# A minibinder along the strands of a Moraxellaceae endonuclease/exonuclease/phosphatase family protein

The starting design was a 79-residue minibinder that laid two strands against an endonuclease/exonuclease/phosphatase family protein from Moraxellaceae, possibly a single domain of it. All structures and binding effects here are model predictions, not experimental findings.

Target: MHADGTLEDRDDPVIRVRAKLRSLCMRAAEAAGIRQYVIETLQHNNQPLILLGDMNDVMQSVTCQLLSEAGEVVYDKTNRDIALFDAPSVQTRLHWLRNVAYTHIHQGMPEVLDQILVSEQFLADSKYKLGEVLQVDYFNDHLKFVTPPRPTDHGLVRAQIRLYNQPA

Starting binder: DKDYTIEVFLGLSLDERKKSFYSQLLENFGLSESEIEVEQESENTFVIRFRVGKSLEITIIIYGIGGIIILNFKRLRRN

Predicted complex (target, then binder):
């Protein structure tokens, strides 16, 4: 999704703020378009869906919450069939030897900007369950200590997903 | 009765991500290149479709410069 790293007017604080606002608005518009597709794909069927990628924003952001709408389930449970859920939060395997969960370092702060979201069919307590998230792994050592060149300035994220052949 | 286990890997460059998905499709699902359909839906959107056995169809949608990916899993009617 859109990132604000391409602007040359960083010397003027007002212009810098406006550029950040433009980037935020562009990410929100991208999220809305993708969300419409997700809703249209999930409504009135029982097909598992996984949405993933570089959101250039944290899971708690307005942008990622627009993609997810998991909060709408608390308000109205009928929204569960069109909501998406954070894969690290629903994984079934134990996490005893894992790297810290982050994919980017922003101003010295680790953040998760690469998200993996799953539909209701991956939830343990859903009667429509057709799979599970086994585990989510983070690989981020190259962000702290690796001198250039390196393949990416993001940490790597791997999700292991199981799909059942038959309904549970 | 078969379970499918797949790995999805983020954080690679755009070109590496495309190669990783093709490698995963070929290895994890036993597919040849002729079994994978690729269609450009719009200027910035690609759709990849393939079948796994007789019972499962997977649709992959790539948005923009490959930053956002959706996988949709459709159970096909038994024939």
């Amino acid at each position: 999704m859109h990132a604000d790293g391409t602007l040359e007017d960083r010397d003027d604080p007002v212009i810098r703020v406006r550029a950040k606002l433009r980037s935020l608005c562009m990410r929100a518009a991208e999220a809305a378009g993708i969300r419409q597709y997700v809703i249209e794909t999930l409504q009135h069927n029982n097909q598992p869906l996984i949405l993933l990628g570089d959101m250039n924003d944290v899971m708690q952001s307005v942008t990622c919450q627009l993609l997810s709408e998991a909060g709408e389930v608390v308000y109205d449970k009928t929204n569960r069939d069109i909501a998406l859920f954070d894969a690290p939060s629903v994984q079934t395997r134990l996490h005893w030897l894992r790297n810290v969960a982050y994919t980017h370092i922003h101003q010295g702060m680790p953040e998760v900007l690469d998200q993996i979201l799953v539909s209701e069919q991956f939830l343990a307590d859903s009667k429509y369950k057709l799979g599970e998230v086994l585990q989510v792994d983070y690989f981020n050592d190259h962000l702290k200590f690796v001198t250039p060149p390196r393949p990416t300035d993001h940490g790597l994220v791997r999700a292991q997903i199981r799909l059942y052949n038959q309904p549970a | 009765d078969k379970d499918y286990t797949i790995e999805v890997f983020l954080g690679l460059s755009l070109d590496e991500r495309k190669k990783s998905f093709y490698s995963q499709l070929l290895e994890n699902f036993g597919l040849s290149e002729s079994e994978i359909e690729v269609e450009q839906e719009s200027e910035n959107t690609f759709v990849i479709r393939f079948r796994v056995g007789k019972s499962l169809e997977i649709t992959i949608i790539i948005y923009g410069i490959g930053g956002i990916i959706i996988l949709n899993f459709k159970r096909l009617r038994r024939n």

The binder's first strand paired through backbone hydrogen bonds with target Val157 to Leu163, and its fifth with target Pro48 to Leu52. Binder Val8, Leu10, Leu71 and Phe73 covered a largely hydrophobic surface that included target Ile50, Leu52 and Ile116, while binder Ile68 and Ile70 reached helical Ile34 and Tyr37 of the target. Every change below was made in the binder and judged against the best design so far.

## Ile6Leu/Ser34Asp

Ile6Leu/Ser34Asp was predicted to improve binding greatly. Leu6 kept the backbone bond to target Ile161 but lost the side-chain contact, and loop position 34 made no lasting contact either way. Elsewhere, binder Leu56 met target Leu130 and binder Asn72 hydrogen-bonded to target Tyr37. The altered residues' own contacts did not explain the gain. Both changes were carried forward.

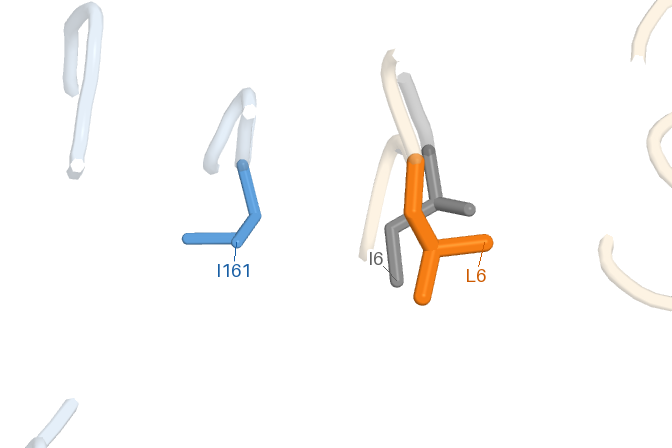
Ile6Leu beside target Ile161, with the old side chain gray, the new one orange and target residues blue. In every panel, a dashed line is a polar contact in that particular model; the discussion ignores those that don't recur across predictions.

## Val8Ala/Leu56Phe

Predicted binding was sharply reduced by Val8Ala/Leu56Phe. Ala8 still paired with target Ala159 but no longer reached target Leu52. Phe56 added target Pro48, while binder Phe73 lost target Leu130. A cavity at position 8 or crowding at 56 could have been responsible.

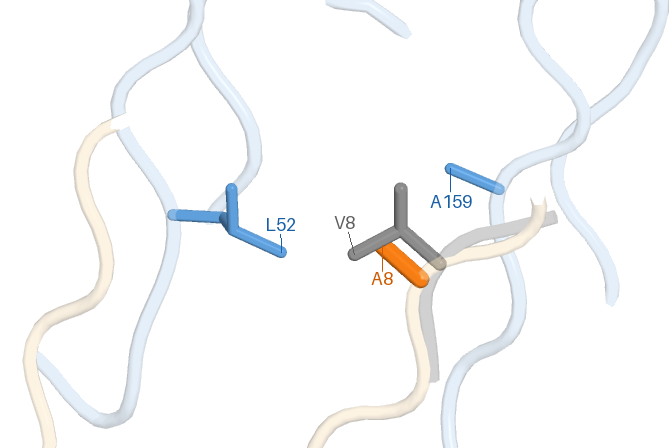
Val8Ala with target Leu52 and Ala159.

## Asp3Gln/Ile69Leu

Asp3Gln/Ile69Leu was strongly disfavored by the calculation. Gln3 traded a hydrogen bond to the backbone of target Asn165 for one to target Arg162, removing a negative charge near that arginine. Leu69 held target Leu52 as before, though leucine suits a strand less well than isoleucine. Either might have mattered.

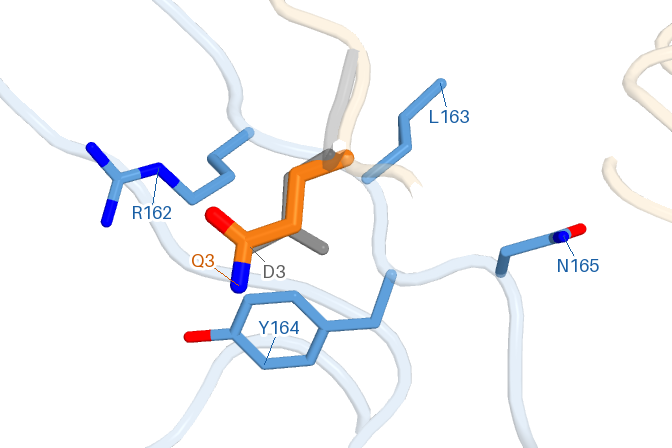
Asp3Gln with target Arg162 through Asn165.

## Glu7Asn/Ser55Pro/Asn72Gln

Glu7Asn/Ser55Pro/Asn72Gln was expected to hurt considerably. Asn7 lost the hydrogen bond to target Gln160, and the longer Gln72 gave up its bond to target Tyr37 to lie against target Thr41 and Leu49. Proline, which lacks a backbone NH, may also have disturbed the fourth strand, where neighboring Leu56 left target Leu130.

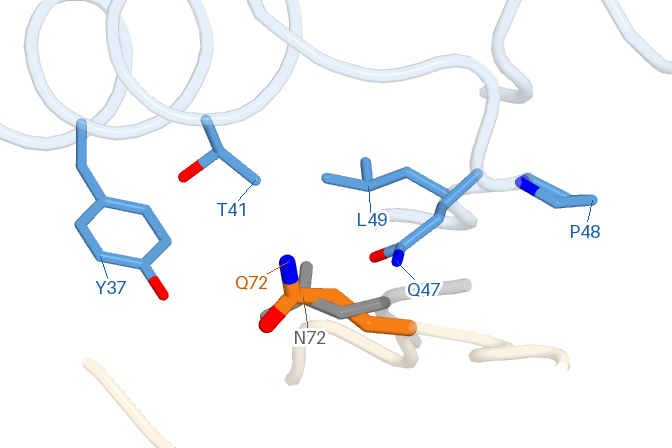
Asn72Gln with target Tyr37, Thr41 and Gln47 through Leu49.

## Asp1Ala/Leu10Ala/Ile69Thr

With Asp1Ala/Leu10Ala/Ile69Thr, predicted binding was improved. Ala1 settled against target Asn165, and Thr69, β-branched like isoleucine, preserved the pairing with target Leu52. Ala10 shed its side-chain contacts with target Leu52 and Val157 but stayed against Gly53, Asp114 and Ile116. Binder Val8 now reached target Ile116, and binder Glu7 formed a salt bridge with target Arg158, perhaps because the strand seated differently. No change could be credited alone, and all three were kept.

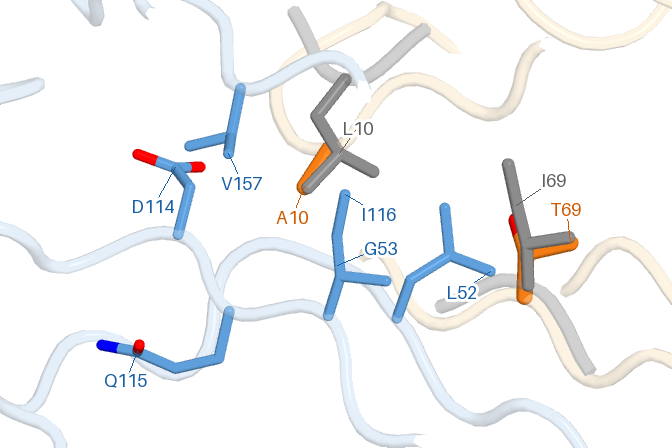
Leu10Ala and Ile69Thr with target Leu52, Gly53, Asp114, Gln115, Ile116 and Val157.

## Ala10Lys/Leu12Asp

The calculation disfavored Ala10Lys/Leu12Asp. Lys10 found a salt bridge with target Asp54 and a hydrogen bond to target His154, but abandoned the backbone bond to target Val157. Asp12 lost leucine's contact with target Leu156, and the binder moved. The new polar contacts apparently did not repay the lost pairing and hydrophobic cover.

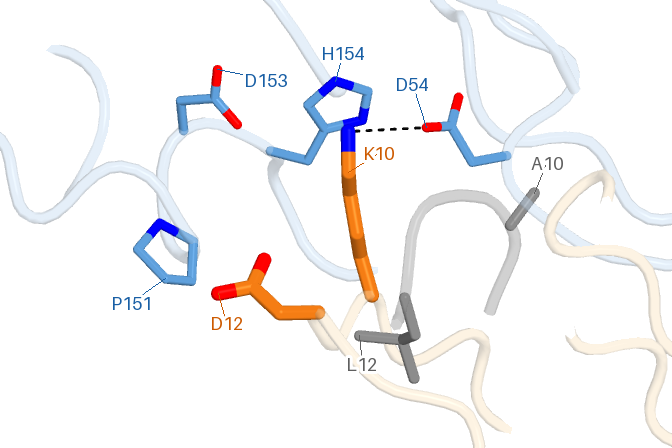
Ala10Lys and Leu12Asp near target Asp54, Pro151, Asp153 and His154, with the old binder superposed on the new pose.

## Glu7Ile/Gly66Ile

Glu7Ile/Gly66Ile left predicted binding essentially unchanged. Ile7 lay against target Arg158 and Gln160 without the salt bridge or hydrogen bond. Ile66 retained the backbone bond to target Met1 and added contact with target Glu30. Either glutamate's polar bonds were dispensable or the new packing offset them.

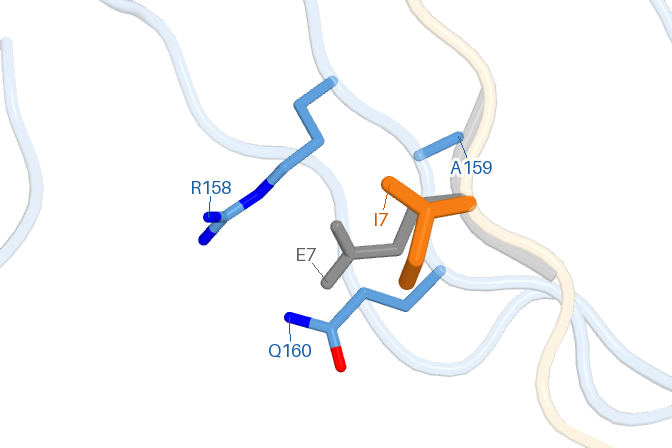
Glu7Ile with target Arg158, Ala159 and Gln160.

## Ala10Lys/Gly11Ala/Arg78Leu

Ala10Lys/Gly11Ala/Arg78Leu was predicted to impair binding. The binder adopted a different pose in which none of these residues held the target. Gly11 and Arg78 had only grazed it, so the clearest loss was Ala10's seat by target Ile116. Both Lys10 mutants had dislodged the binder, suggesting that a long, charged side chain fitted poorly there.

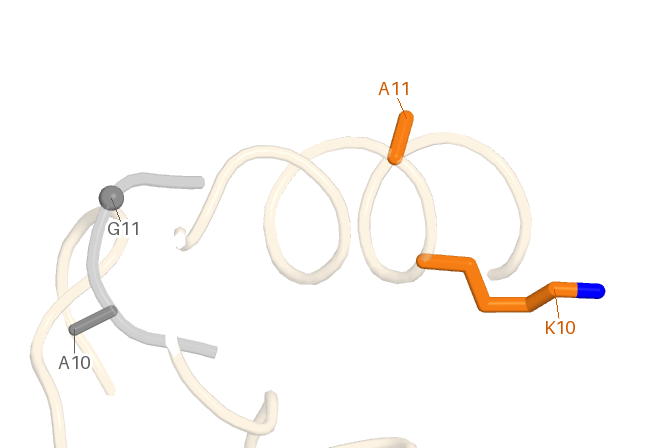
Ala10Lys and Gly11Ala, with the old binder superposed on the new pose and no target residue close enough to draw.

## Thr5Val/Phe9Tyr/Ile61Leu

Thr5Val/Phe9Tyr/Ile61Leu was expected neither to help nor to hurt. Val5 made firmer contact with target Leu134 and Gln160, Tyr9 rested on target Arg158 as phenylalanine had, and position 61 still only brushed target Tyr37. These conservative changes preserved shape and seemed well tolerated.

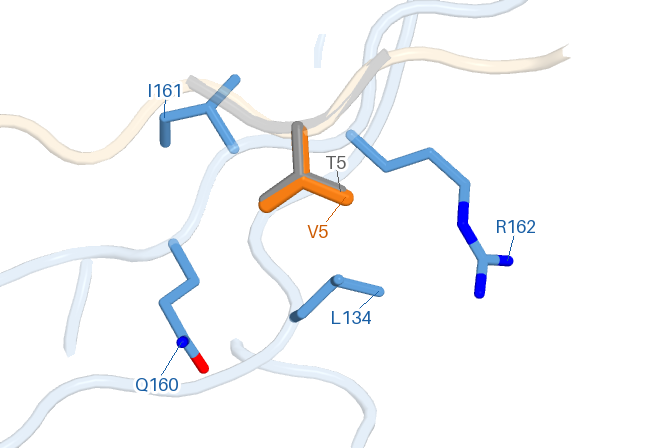
Thr5Val with target Leu134, Gln160, Ile161 and Arg162.

## Gly53Leu/Asn72Tyr/Lys74Ser

Predicted binding fell steeply with Gly53Leu/Asn72Tyr/Lys74Ser. Tyr72 lost the hydrogen bond to target Tyr37, Ser74 lost a marginal contact with target Gln47, and Leu53 gained little. The binder slid, breaking backbone bonds from its Gly66 and Gly67 to target Met1 and Asp54. Bulk at 72 or stiffening of the loop at 53 was a plausible cause.

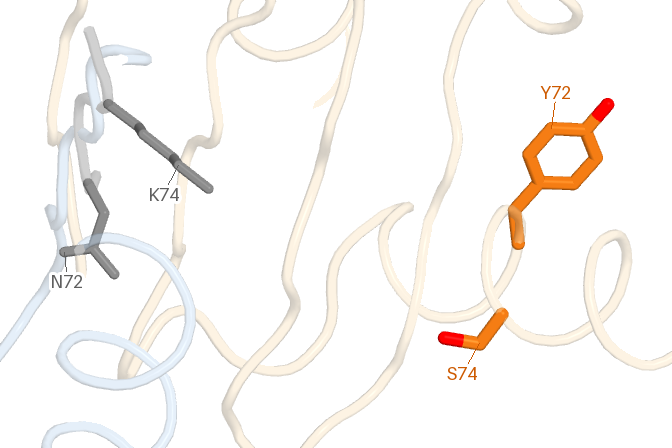
Asn72Tyr and Lys74Ser, with the old binder superposed on the new pose and no target residue within drawing range.

## Leu6Ile/Ala10Ile

For Leu6Ile/Ala10Ile, predicted binding was about the same. Ile6 kept the backbone bond to target Ile161. Ile10 added contacts with target Leu52, Gln115 and Val157, but binder Val8 lost target Ile116 and binder Gly67 lost target Asp54. The larger side chain seemed to redistribute packing more than strengthen it.

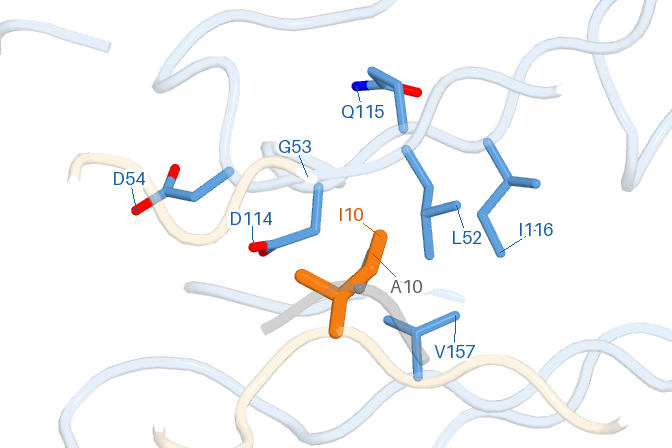
Ala10Ile among target Leu52 through Asp54, Asp114 through Ile116, and Val157.

## Tyr4Arg/Ala10Ile

Tyr4Arg/Ala10Ile made no appreciable difference to predicted binding. Arg4 kept the backbone bond to target Leu163, which needs no particular side chain. Ile10 again broadened its contacts, while binder Gly66 and Gly67 lost their backbone bonds to the target.

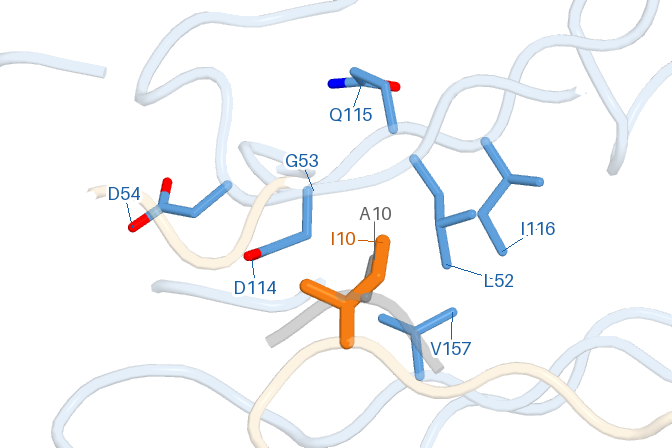
Ala10Ile, in the Arg4 mutant, with target Leu52 through Asp54, Asp114 through Ile116, and Val157.

## Ala1Ser/Glu7Lys/Phe73His

Ala1Ser/Glu7Lys/Phe73His was predicted to impair binding severely. Phe73 had filled a hydrophobic patch formed by target Pro48, Leu49, Ile50, Phe122, Leu130 and Leu163; the more polar histidine left it as the binder moved. Lys7 put a like charge beside target Arg158, and Ser1 loosened from target Asn165. The vacated patch and the repulsion could both have contributed.

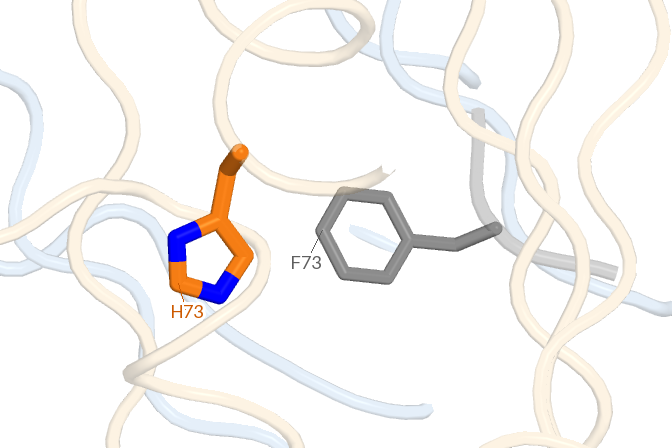
Phe73His, with the old binder superposed on the new pose and no target residue near enough to show.

## Leu56Gly/Phe73Tyr

Leu56Gly/Phe73Tyr was expected to hurt badly. Gly56 could not reach target Leu130, Tyr73 lost the patch and the backbone bond to target Pro48, and the binder was displaced. A hydroxyl would be costly to bury there, although glycine could equally have weakened the fourth strand.

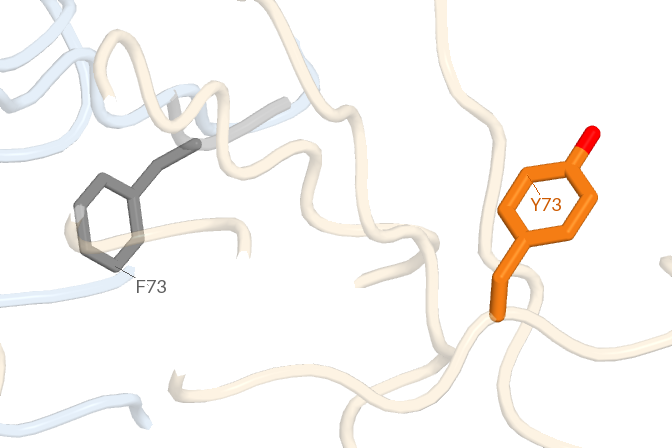
Phe73Tyr, with the old binder superposed on the new pose and no target residue close enough to appear.

## Ile58Arg/Gly66Val

The calculation weighed heavily against Ile58Arg/Gly66Val. Val66 lost the backbone bond to target Met1, and position 58 went from skimming target Leu163 to skimming Tyr164 and Asn165. Binder Leu56 and Asn72 also lost their target partners. Since β-branched Ile66 had been tolerated, the charge at 58 was the likelier culprit.

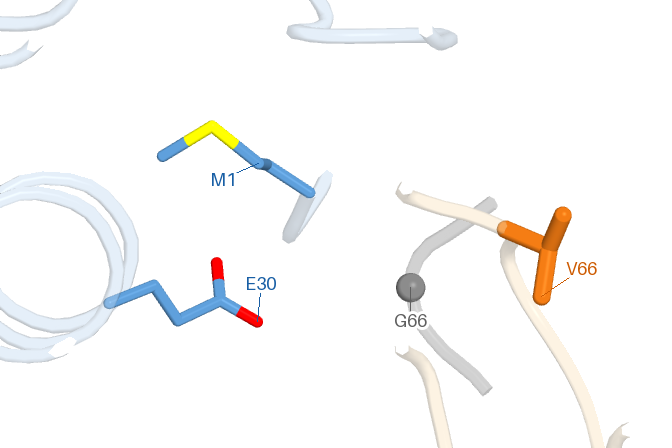
Gly66Val with target Met1 and Glu30.

## Tyr4Phe/Ala10Ile

Predicted binding was reduced by Tyr4Phe/Ala10Ile. Phe4 added side-chain contact to its backbone bond with target Leu163, Ile10 behaved as before, and binder Gly67 again lost target Asp54. The otherwise identical Arg4 mutant had been neutral, which pointed to Phe4, but the contacts did not say why.

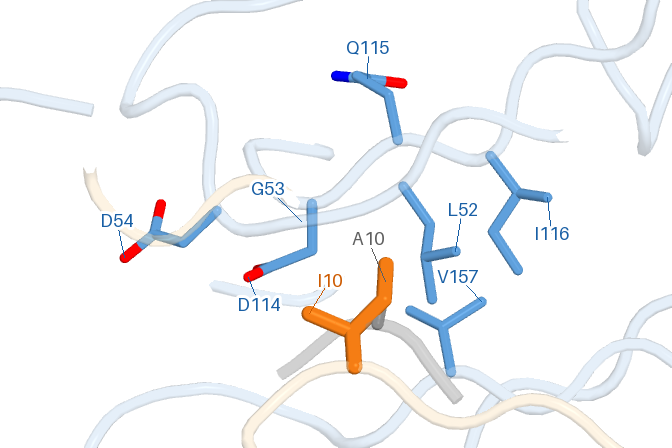
Ala10Ile, in the Phe4 mutant, with target Leu52 through Asp54, Asp114 through Ile116, and Val157.

## Phe9His/Ile61Val/Phe73Leu

Phe9His/Ile61Val/Phe73Leu was strongly disfavored in the calculation. Leu73 kept target Pro48, Ile50 and Leu163 but lost Leu49, Phe122 and Leu130, suggesting that it underfilled the patch. His9 moved from target Arg158 to Leu156, and binder Ala10 lost its packing, so the first strand may have shared the blame. Val61 remained peripheral.

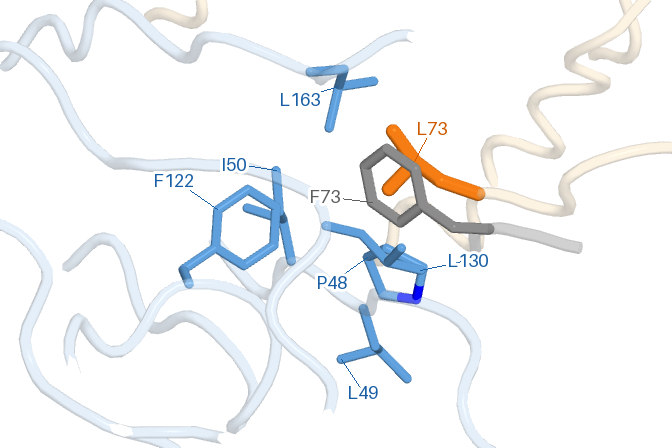
Phe73Leu with target Pro48, Leu49, Ile50, Phe122, Leu130 and Leu163.

## Leu12Met/Ser55Arg

Predicted binding was little changed by Leu12Met/Ser55Arg. Met12 preserved the hydrophobic contact with target Leu156. Arg55 exchanged serine's hydrogen bond to the backbone of target Gln166 for glancing contacts with the target's C-terminal tail, apparently at little cost.

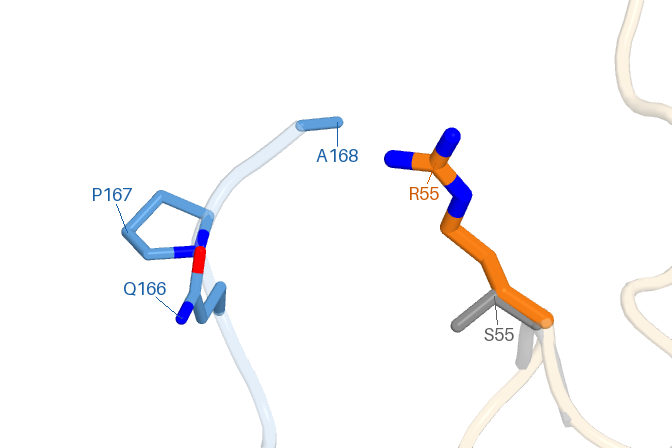
Ser55Arg with target Gln166, Pro167 and Ala168.

## What the target wants from a binder

The best design overall combined Ile6Leu/Ser34Asp with Asp1Ala/Leu10Ala/Ile69Thr. It had a confidently modelled interface and was predicted to bind far better than the start.

Final binder: AKDYTLEVFAGLSLDERKKSFYSQLLENFGLSEDEIEVEQESENTFVIRFRVGKSLEITIIIYGIGGITILNFKRLRRN

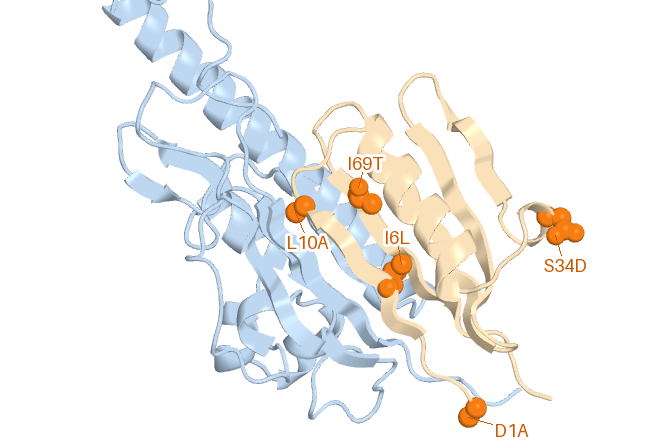
The final complex, with the target pale blue, the binder pale orange and side chains that differ from the start as orange spheres.

The predictions favored intact backbone pairing, from binder positions 4, 6, 8 and 10 to target Leu163, Ile161, Ala159 and Val157, and from binder 69, 71 and 73 to target Leu52, Ile50 and Pro48. Because changes always came in groups, side-chain preferences remain inferences. The clearest was for binder Phe73 in the patch around target Phe122 and Leu130: every mutant replacing it was strongly disfavored. The favored designs also kept Val8 over target Leu52, Leu56 beside target Leu130, Asn72 bonded to target Tyr37 and Asp3 near target Arg162.

Binder position 10 accepted alanine, leucine or isoleucine, position 69 isoleucine or threonine, position 12 leucine or methionine, and position 7 glutamate or isoleucine. The predictions argued against lysine at 7 or 10, arginine at 58, and glycine or proline in the fourth strand. Extra contacts did not by themselves improve predicted binding, and every mutant that moved the binder off its paired position was disfavored.